# How a Strand-Rich Minibinder Sits on a Glyoxalase-like Domain

The starting design is a 93-residue minibinder, a small single-chain protein that holds its target largely through strands. That target is a glyoxalase-like domain-containing protein from Cyanobacteriota. The structures and the outcomes of the trials are all computed predictions, not measurements, and no laboratory experiment has yet tested whether any of these designs binds.

Target sequence: MNAIQISWVLAAENSARLATFYSELFHATLKPGVAEHHCIVQFSDGTQLEIYRPSRRRSFPPRGRALAPCLRLPPSQEPMPELQRLLRNALQRGGSLLEEARLESFGAEAWIHDPEGNPLLLLAPLASVAPMS

Starting design: HARLRIELSDDGRRLRLNLRDADGRRVSDSADVRLRNADGSPFDLSSFDAASPEFSSSGTLAVSLENKNGRIFLSILFRDGSPPQRFALRRRR

The predicted pose of the binder on its target:
């Protein structure tokens, strides 16, 4: 029951390469956007990541203490192994680890930079059984 | 301290999420989020109040957005491991 579609919008110097990173990392569908340097990554939960290349009309947004999207794996009974697998794939594709992965009551999470230096929180949610203490 | 400010774009079709300090200065990147109805039509954001939740923060925050039963929820996840804060966008009456 998805009454509202949610799309994150992300600027990139190389929109195709960055979209490929996200699509391969999450096994998401890569789709062309509305213009030449505009790409869409379609996640299985119905959300999207729209990636565009800045232009004269729309310059790169400021960088710094960024608001990062939290991108989620499907829920799992073993969230830390799933997160570690995701991290290994991200590092192979040009991402970098910001902080060591940690286990929380709601799942396993890790902060990374994508290949263009954007901060990102990766989350492997714990399936809806009682959390482990 | 910081606050997350949620603004509408000029065309009313996107949310801009900004991190601001206690003086109201923007101290972080904006994030753009586009919303659409299930039929693909633009979501009417003018029916929602702007939200500016306040919290203590140092450094990067993560935001998770989800649609539950026609309501938009934001969760703010903190880098220091503080408990996430969650709120819903309020419809204007």
């Amino acid at each position: 029951m998805n009454a509202i579609q949610i799309s994150w919008v992300l600027a990139a110097e190389n929109s195709a390469r960055l979209a490929t990173f996200y699509s391969e990392l999450f096994h998401a569908t890569l789709k062309p956007g509305v213009a030449e340097h505009h790409c869409i990554v379609q996640f299985s939960d119905g959300t999207q990541l729209e990636i565009y290349r800045p232009s004269r009309r729309r310059s790169f947004p400021p960088r710094g203490r960024a608001l990062a999207p939290c991108l989620r794996l499907p829920p799992s009974q073993e969230p830390m192994p799933e997160l570690q697998r995701l991290l290994r794939n991200a590092l192979q594709r040009g991402g970098s680890l910001l902080e060591e992965a940690r286990l929380e009551s709601f799942g396993a999470e890790a902060w990374i930079h994508d290949p263009e230096g954007n901060p990102l929180l990766l989350l492997a949610p714990l399936a809806s059984v009682a959390p482990m203490s | 301290h910081a606050r997350l400010r949620i603004e509408l774009s000029d065309d009313g079709r996107r949310l801009r999420l900004n991190l601001r300090d206690a003086d109201g200065r923007r101290v972080s990147d904006s994030a753009d989020v586009r919303l659409r109805n299930a039929d693909g039509s633009p979501f009417d954001l003018s029916s929602f109040d702007a939200a500016s939740p306040e919290f203590s923060s140092s450094g990067t925050l993560a935001v998770s957005l989800e649609n539950k039963n026609g309501r938009i929820f934001l969760s703010i996840l903190f880098r220091d491991g503080s408990p996430p804060q969650r709120f819903a966008l309020r419809r204007r009456r």

How does the starting design hold on? Two of its strands do most of the work. Strand 3 pairs backbone to backbone with the target around Gln5, Ser7 and Val9, and strand 4 does the same with Ala68 and Cys70. Between them, binder residues Leu17, Ala31, Val33, Val63 and Leu65 gather around the target's Trp8, while Leu35 and Ile72 cover Ile4 and Ile6. Charge frames this greasy center: binder Arg34 forms a salt bridge with target Glu50, Asp32 with Arg58, and Arg79 with Glu99. Asp29 uses its side chain to hydrogen-bond to the backbone of the target loop at Arg63 and Gly64.

Each trial below changes the template, meaning the best design so far. A swap is carried forward only if its trial ranks better.

## 1. What does the swap Ala62 to Asn do on strand 4?

Ala62 to Asn ranks far worse, so the template stays as it is. In the template, Ala62 lies against the target's Ala68, Trp111 and Leu121. With asparagine there, the modeling no longer settles on a placement it can trust, so there are no new contacts to read. Asparagine is larger than alanine, and a likely reason is that this closely packed spot has little room for it.

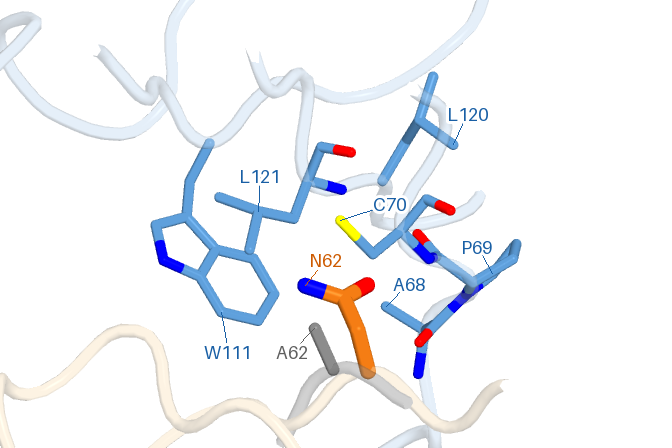
Close-up of Ala62 to Asn laid onto the earlier design's pose, with the old side chain gray, the new one orange, and target residues including Ala68, Cys70, Trp111 and Leu121 in blue. Dashes in these pictures mark polar contacts in a single prediction; the text goes by what most predictions agree on, which may be fewer bonds.

## 2. What if Arg34 to Asn on strand 3 is paired with Ala62 to Gln on strand 4?

Together, Arg34 to Asn and Ala62 to Gln are predicted to weaken binding severely, and neither is kept. Arg34 pairs through its backbone with target Ser7 and forms a salt bridge with Glu50; Ala62 has the snug nonpolar setting just described. The model of the double variant has no reliable pose. Asparagine carries no charge, so it cannot replace the salt bridge, which may contribute. Still, two swaps came together, and this trial cannot divide the blame between them.

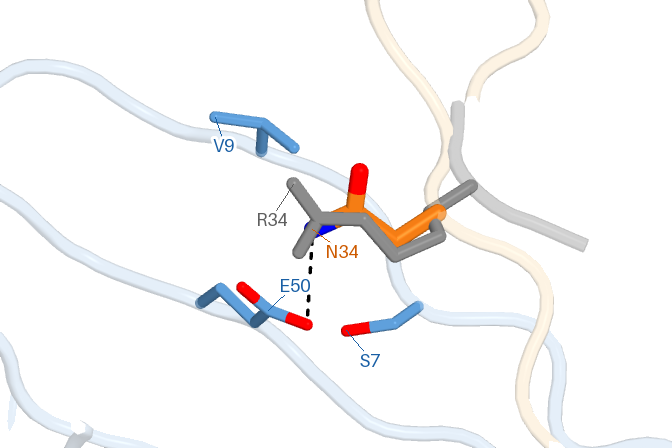
Close-up of Arg34 to Asn, with target residues Ser7, Val9 and Glu50.

## 3. Does the shape of the side chain matter in Leu77 to Ile, on strand 5?

Leu77 to Ile leaves the predicted ranking about where it was, and the template keeps its leucine. Before and after, residue 77 rests on the target's Cys70, Phe106 and Leu121. The two side chains are equally large and similarly nonpolar, which probably explains why so little changes.

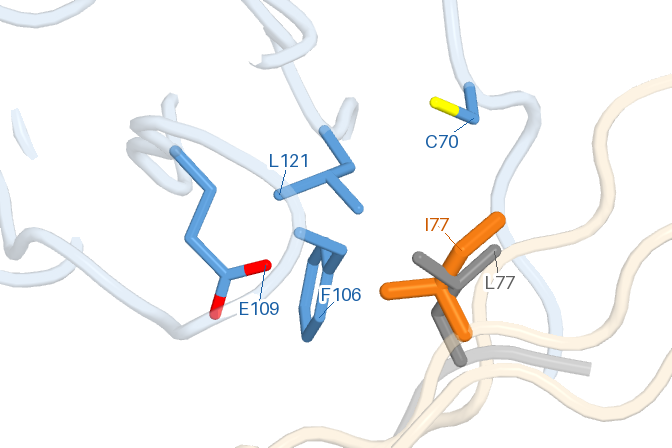
Close-up of Leu77 to Ile, with target residues Cys70, Phe106, Glu109 and Leu121.

## 4. Can polar side chains stand in for leucines, as in Leu4 to Arg with Leu35 to Asn?

With Leu4 to Arg on strand 1 and Leu35 to Asn on strand 3, the design ranks far worse, and the template is unchanged. Leu4 touches target Leu67, and Leu35 covers Ile4 and Ile6. All of these partners are nonpolar, so a charged arginine and a polar asparagine are likely poor company for them. The predicted complex loses its dependable placement, and the pair does not show which swap costs more.

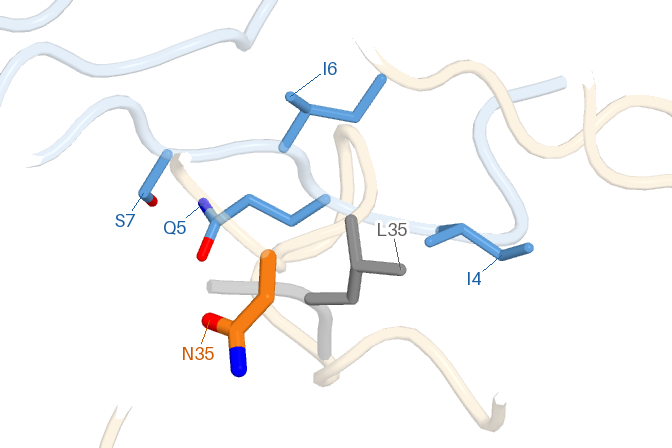
Close-up of Leu35 to Asn laid onto the earlier design's pose, with target residues Ile4, Gln5, Ile6 and Ser7.

## 5. What do Leu61 to Ile and Leu77 to Phe do together?

Leu61 to Ile on strand 4, joined by Leu77 to Phe on strand 5, is predicted to improve binding. Both swaps enter the template. Ile61 still touches target Leu67, and its backbone now pairs with Ala66 as well as Ala68. Phe77 keeps Cys70, Phe106 and Leu121 and adds Leu123. Elsewhere, Ala31 loses its touch on Trp8. The larger aromatic ring probably helps by covering more of this nonpolar patch, but the swaps arrived together, so the gain belongs to the pair.

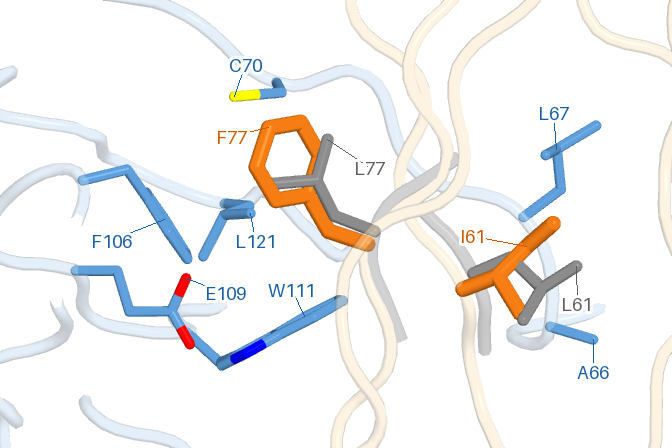
Close-up of Leu77 to Phe and Leu61 to Ile, with target residues including Ala66, Leu67, Phe106, Trp111 and Leu121.

## 6. How much side chain does strand 4 need at Ile61 to Ala?

Cutting Ile61 to Ala ranks worse, and the template retains isoleucine. The backbone pairing with target Ala66 and Ala68 survives, but the contact with Leu67 disappears. Small gains appear nearby, with Ala31 touching Trp8 and Ala62 touching Cys70, yet they do not make up the difference. The simplest inference is that alanine is too short to cover Leu67.

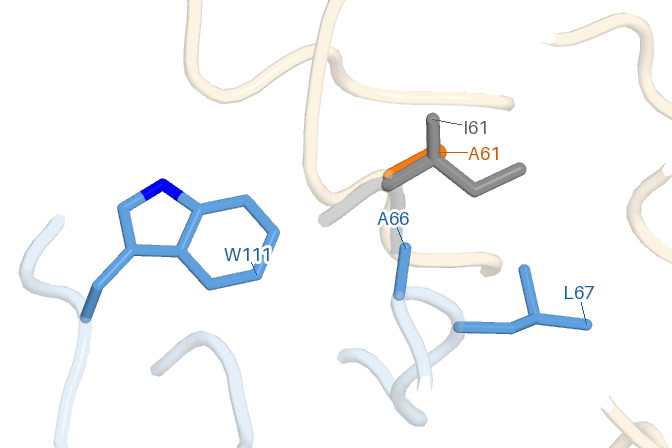
Close-up of Ile61 to Ala, with target residues Ala66, Leu67 and Trp111.

## 7. What happens when two acidic residues go, with Asp29 to Asn and Glu66 to Tyr?

Asp29 to Asn on strand 3 and Glu66 to Tyr on strand 4 together are predicted to impair binding badly, and the template does not take them up. Asp29 hydrogen-bonds through its side chain to the backbone of target Arg63 and Gly64, and also lies against Pro62. Glu66 forms a salt bridge with Arg72. Neither replacement carries a negative charge, so the salt bridge to Arg72 cannot persist, which may be part of the cost. The model offers no trustworthy pose, and the two effects stay entangled.

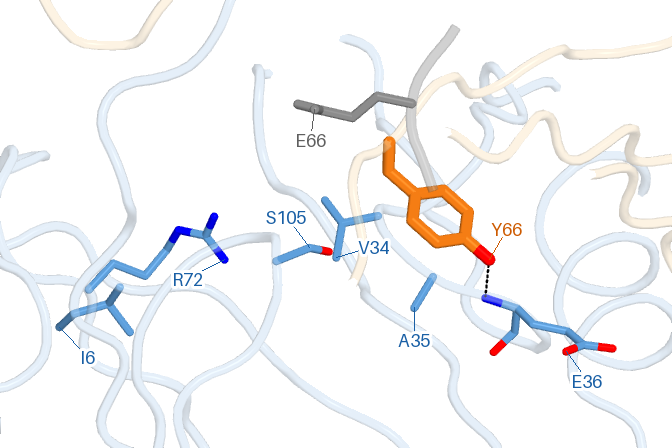
Close-up of Glu66 to Tyr, with target residues including Ile6, Glu36, Arg72 and Ser105.

## 8. Can an aromatic ring replace a charge, in Arg36 to Phe with Ile61 to Ala?

This combination, Arg36 to Phe on strand 3 plus Ile61 to Ala on strand 4, ranks worse, and neither swap is kept. Arg36 pairs through its backbone with target Gln5, hydrogen-bonds to Ser7 and forms a salt bridge with Glu50. Phe36 keeps the backbone pairing and touches Gln5 and Ser7, but the salt bridge is gone. Ala61 again gives up Leu67. Since Ile61 to Ala already ranks worse alone, the contribution of the phenylalanine remains open.

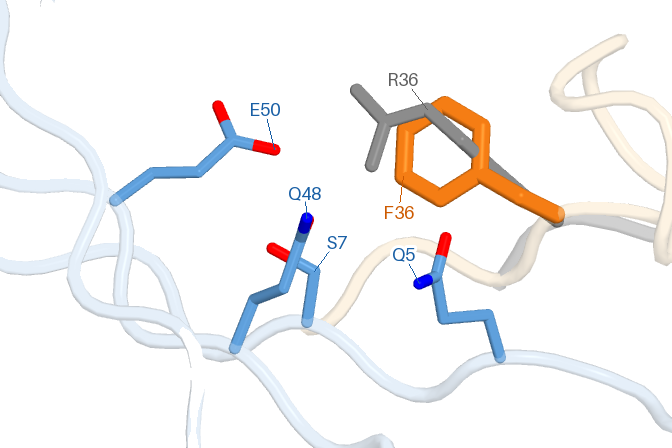
Close-up of Arg36 to Phe, with target residues Gln5, Ser7, Gln48 and Glu50.

## 9. How does strand 2 respond to Leu19 to Met?

Leu19 to Met makes essentially no predicted difference, and leucine remains in the template. Both side chains rest on the target's Ala66, and Ala31 picks up a touch on Trp8. Methionine and leucine are similar in size and both nonpolar, so a near tie is unsurprising.

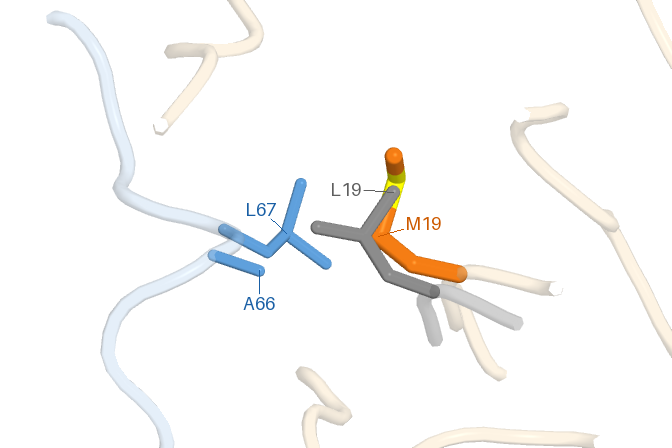
Close-up of Leu19 to Met, with target residues Ala66 and Leu67.

## 10. What follows from Arg34 to Gln together with Phe78 to Ile?

Arg34 to Gln on strand 3 and Phe78 to Ile on strand 5 are jointly predicted to weaken binding by a wide margin. The template keeps Arg34 and Phe78. Arg34 has its salt bridge with target Glu50, though it also sits near the like-charged Arg58; Phe78 hydrogen-bonds to Arg102 through its backbone. Glutamine is uncharged and cannot rebuild the salt bridge, a possible part of the loss. No confident arrangement emerges from the model, and the trial does not separate the two swaps.

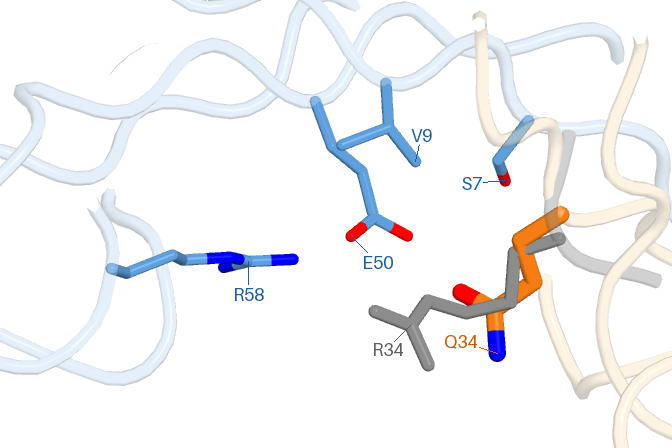
Close-up of Arg34 to Gln laid onto the earlier design's pose, with target residues Ser7, Val9, Glu50 and Arg58.

## 11. Would a greasy side chain suit strand 4 better, as in Ala62 to Ile?

Ala62 to Ile ranks far worse, and alanine holds its place in the template. The template's neighbors here are still target Ala68, Trp111 and Leu121, a nonpolar group that might seem to welcome isoleucine. Yet the predicted pose falls apart here as it does with asparagine. Because one replacement is polar and the other is not, size is the more likely common problem.

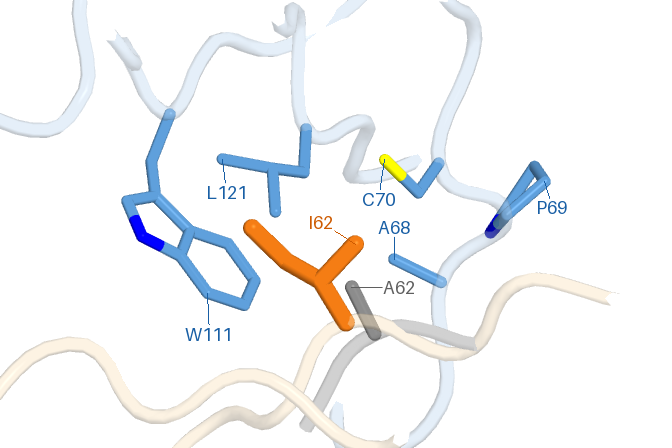
Close-up of Ala62 to Ile laid onto the earlier design's pose, with target residues including Ala68, Cys70, Trp111 and Leu121.

## 12. What does one extra methyl group do in Ser28 to Thr, on strand 3?

Ser28 to Thr is predicted to strengthen binding, and the template now carries Thr28. The new side chain itself does little: serine touched target Ala66, while threonine only grazes Gly64. The larger change is next door, where the side chain of Asp29 now hydrogen-bonds to the backbone of Arg65, Ala66 and Leu67, giving up its bond at Arg63 and its contact with Pro62. Glu66 also loses its packing against Arg72. The additional Asp29 bonds may account for the gain, but the contacts are mixed and do not settle the matter.

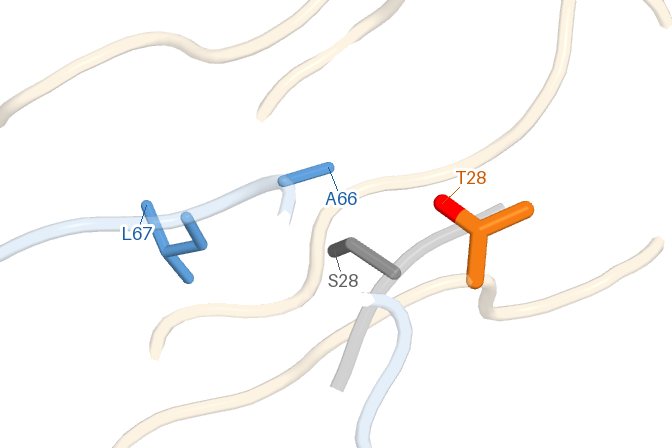
Close-up of Ser28 to Thr, with target residues Ala66 and Leu67.

## 13. How does strand 3 take Leu35 to Asn on its own?

Leu35 to Asn alone ranks worse, so leucine stays in the template. Leu35 covers both Ile4 and Ile6 of the target; Asn35 reaches only Ile4. Two contacts elsewhere also vanish, Leu4 with Leu67 and the Asp29 side chain with the backbone of Gly64. A polar side chain is probably a poor match for a pair of isoleucines.

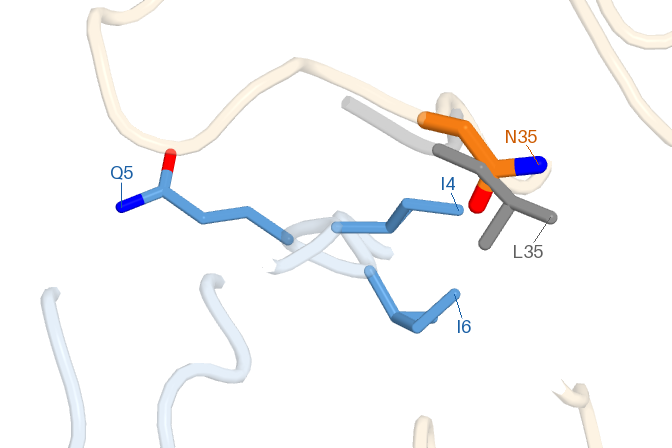
Close-up of Leu35 to Asn, with target residues Ile4, Gln5 and Ile6.

## 14. What if the loop after strand 5 turns greasier, with Arg79 to Leu and Pro84 to Ile?

Arg79 to Leu and Pro84 to Ile, taken together, rank far worse, and the template keeps both original residues. Arg79 forms a salt bridge with target Glu99 and lies along Trp111, while Pro84 rests on Phe106. Leucine has no charge to offer Glu99, which likely hurts. The variant has no well-defined predicted pose, however, and the share owed to Pro84 is unknown.

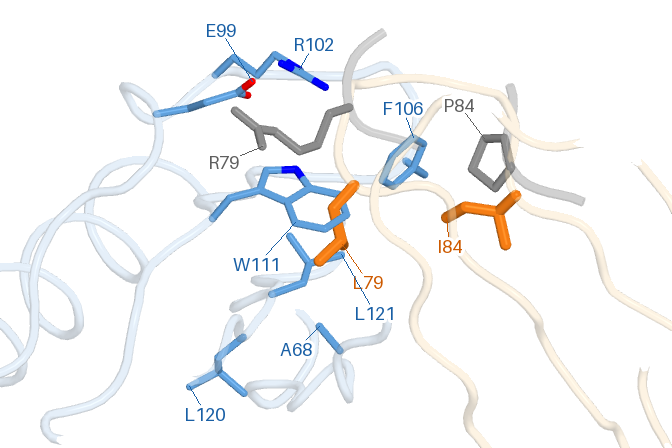
Close-up of Arg79 to Leu and Pro84 to Ile laid onto the earlier design's pose, with target residues including Glu99, Arg102, Phe106 and Trp111.

## 15. What does a bigger side chain do in Ala31 to Leu, on strand 3?

Ala31 to Leu is predicted to improve binding, and Leu31 joins the template. Alanine touched only target Leu67; leucine reaches Trp8, Leu67 and Pro69. Around it, Leu19 gains Leu67, Asp29 gains Ala66 and Ser30 gains Pro62. There are losses too: Leu4 leaves Leu67, Phe77 leaves Leu123, and Asp29 drops its hydrogen bond to the backbone of Leu67. The likely benefit is a larger nonpolar side chain among nonpolar neighbors.

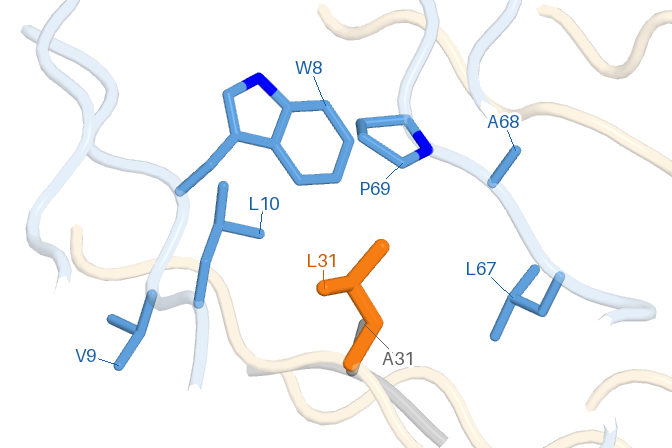
Close-up of Ala31 to Leu, with target residues including Trp8, Val9, Leu67 and Pro69.

## 16. Does strand 5 need its second aromatic, or will Phe78 to Gln do?

Phe78 to Gln comes out level with the template, which keeps phenylalanine. The old side chain makes only slight contact with target Arg102 and Trp111, and the new one only grazes Trp111. Leu4 regains Leu67 and Phe77 regains Leu123. With so little resting on this side chain, a change of polarity probably has little to disturb.

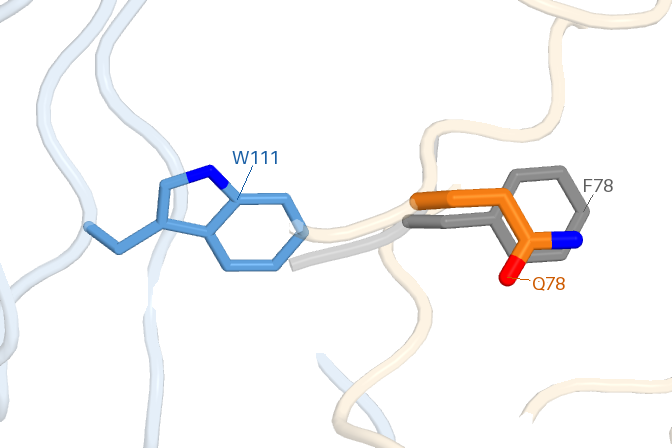
Close-up of Phe78 to Gln, with target residue Trp111.

## 17. Does a longer side chain help in Val63 to Leu, on strand 4?

Val63 to Leu is predicted to impair binding, so valine remains. The backbone pairing with target Ala68 and Cys70 is intact in both versions. What changes is the side chain's partner: Val63 rests on Trp8, whereas Leu63 touches Leu67 instead. Losing the contact with Trp8 is the probable cost, and the extra length does not repay it.

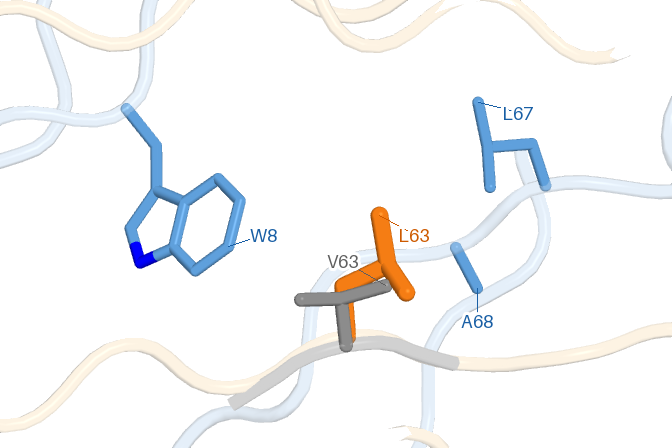
Close-up of Val63 to Leu, with target residues Trp8, Leu67 and Ala68.

## 18. Can a smaller ring do the arginine's job in Arg34 to His, on strand 3?

Arg34 to His ranks about the same, and the template keeps arginine. His34 preserves the backbone pairing with target Ser7 and the contact with Val9, and it trades the salt bridge with Glu50 for a hydrogen bond. Nearby contacts shift both ways: Leu4 gains Leu67 and Leu31 gains Ala68, while Ser30 loses Pro62, Leu31 loses Pro69 and Ile61 loses Leu67. Keeping a polar link to Glu50 may be why the swap is tolerated.

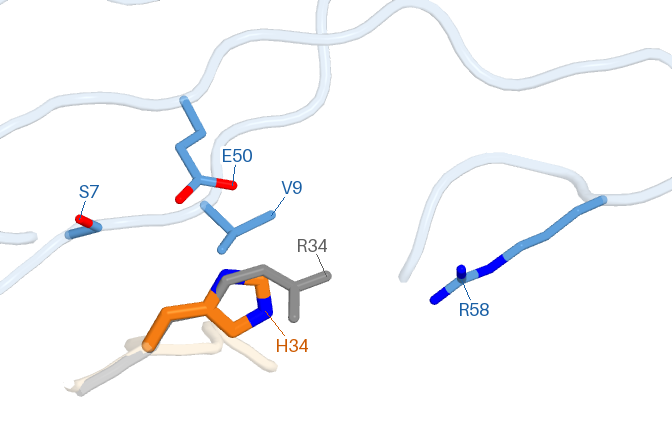
Close-up of Arg34 to His, with target residues Ser7, Val9, Glu50 and Arg58.

## Which design comes out on top?

The overall best is the template as it stands after Ala31 to Leu. It differs from the starting design by Ser28 to Thr, Ala31 to Leu, Leu61 to Ile and Leu77 to Phe, and it ranks far better than that start, with a confidently predicted interface.

Final design: HARLRIELSDDGRRLRLNLRDADGRRVTDSLDVRLRNADGSPFDLSSFDAASPEFSSSGTIAVSLENKNGRIFLSIFFRDGSPPQRFALRRRR

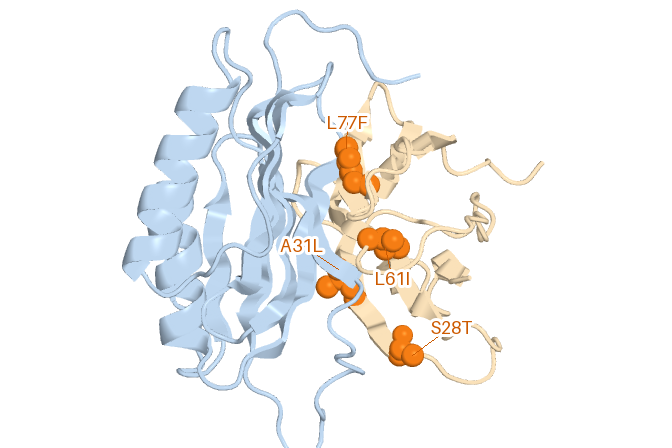
The whole final complex, with the target pale blue, the binder pale orange, and the side chains that differ from the start shown as orange spheres.

## What does this target want from a binder?

The predictions favor two binder strands that pair with the target's backbone, one along Gln5, Ser7 and Val9, the other along Ala66, Ala68 and Cys70, with nonpolar side chains filling the space between. Position 31 favors leucine over alanine, reaching Trp8, Leu67 and Pro69. Position 35 favors leucine over asparagine, against Ile4 and Ile6. Position 61 needs more than alanine to cover Leu67, and position 63 does better with valine on Trp8 than with leucine.

Bulk is not welcome everywhere. Position 62 should stay alanine: asparagine and isoleucine each rank far worse alone, and glutamine does so in a pair. Position 77 takes leucine or isoleucine about equally well, and phenylalanine belongs to a winning pair, though its own share is unproven. Positions 19 and 78 look forgiving, at least toward methionine and glutamine respectively.

Around the rim, polar and charged partners matter. Position 34 should keep a polar link to Glu50, as arginine and histidine both do; asparagine and glutamine appear only in losing pairs, so their own cost is uncertain. Asp29 facing the loop backbone, Glu66 facing Arg72, and Arg79 facing Glu99 are sensible to keep, although each was changed only alongside another residue. Threonine at 28 is favored over serine, for reasons the contacts only partly reveal. What to avoid, then, is a larger side chain at 62, a polar one over the isoleucines, and the careless removal of a charge that has a partner.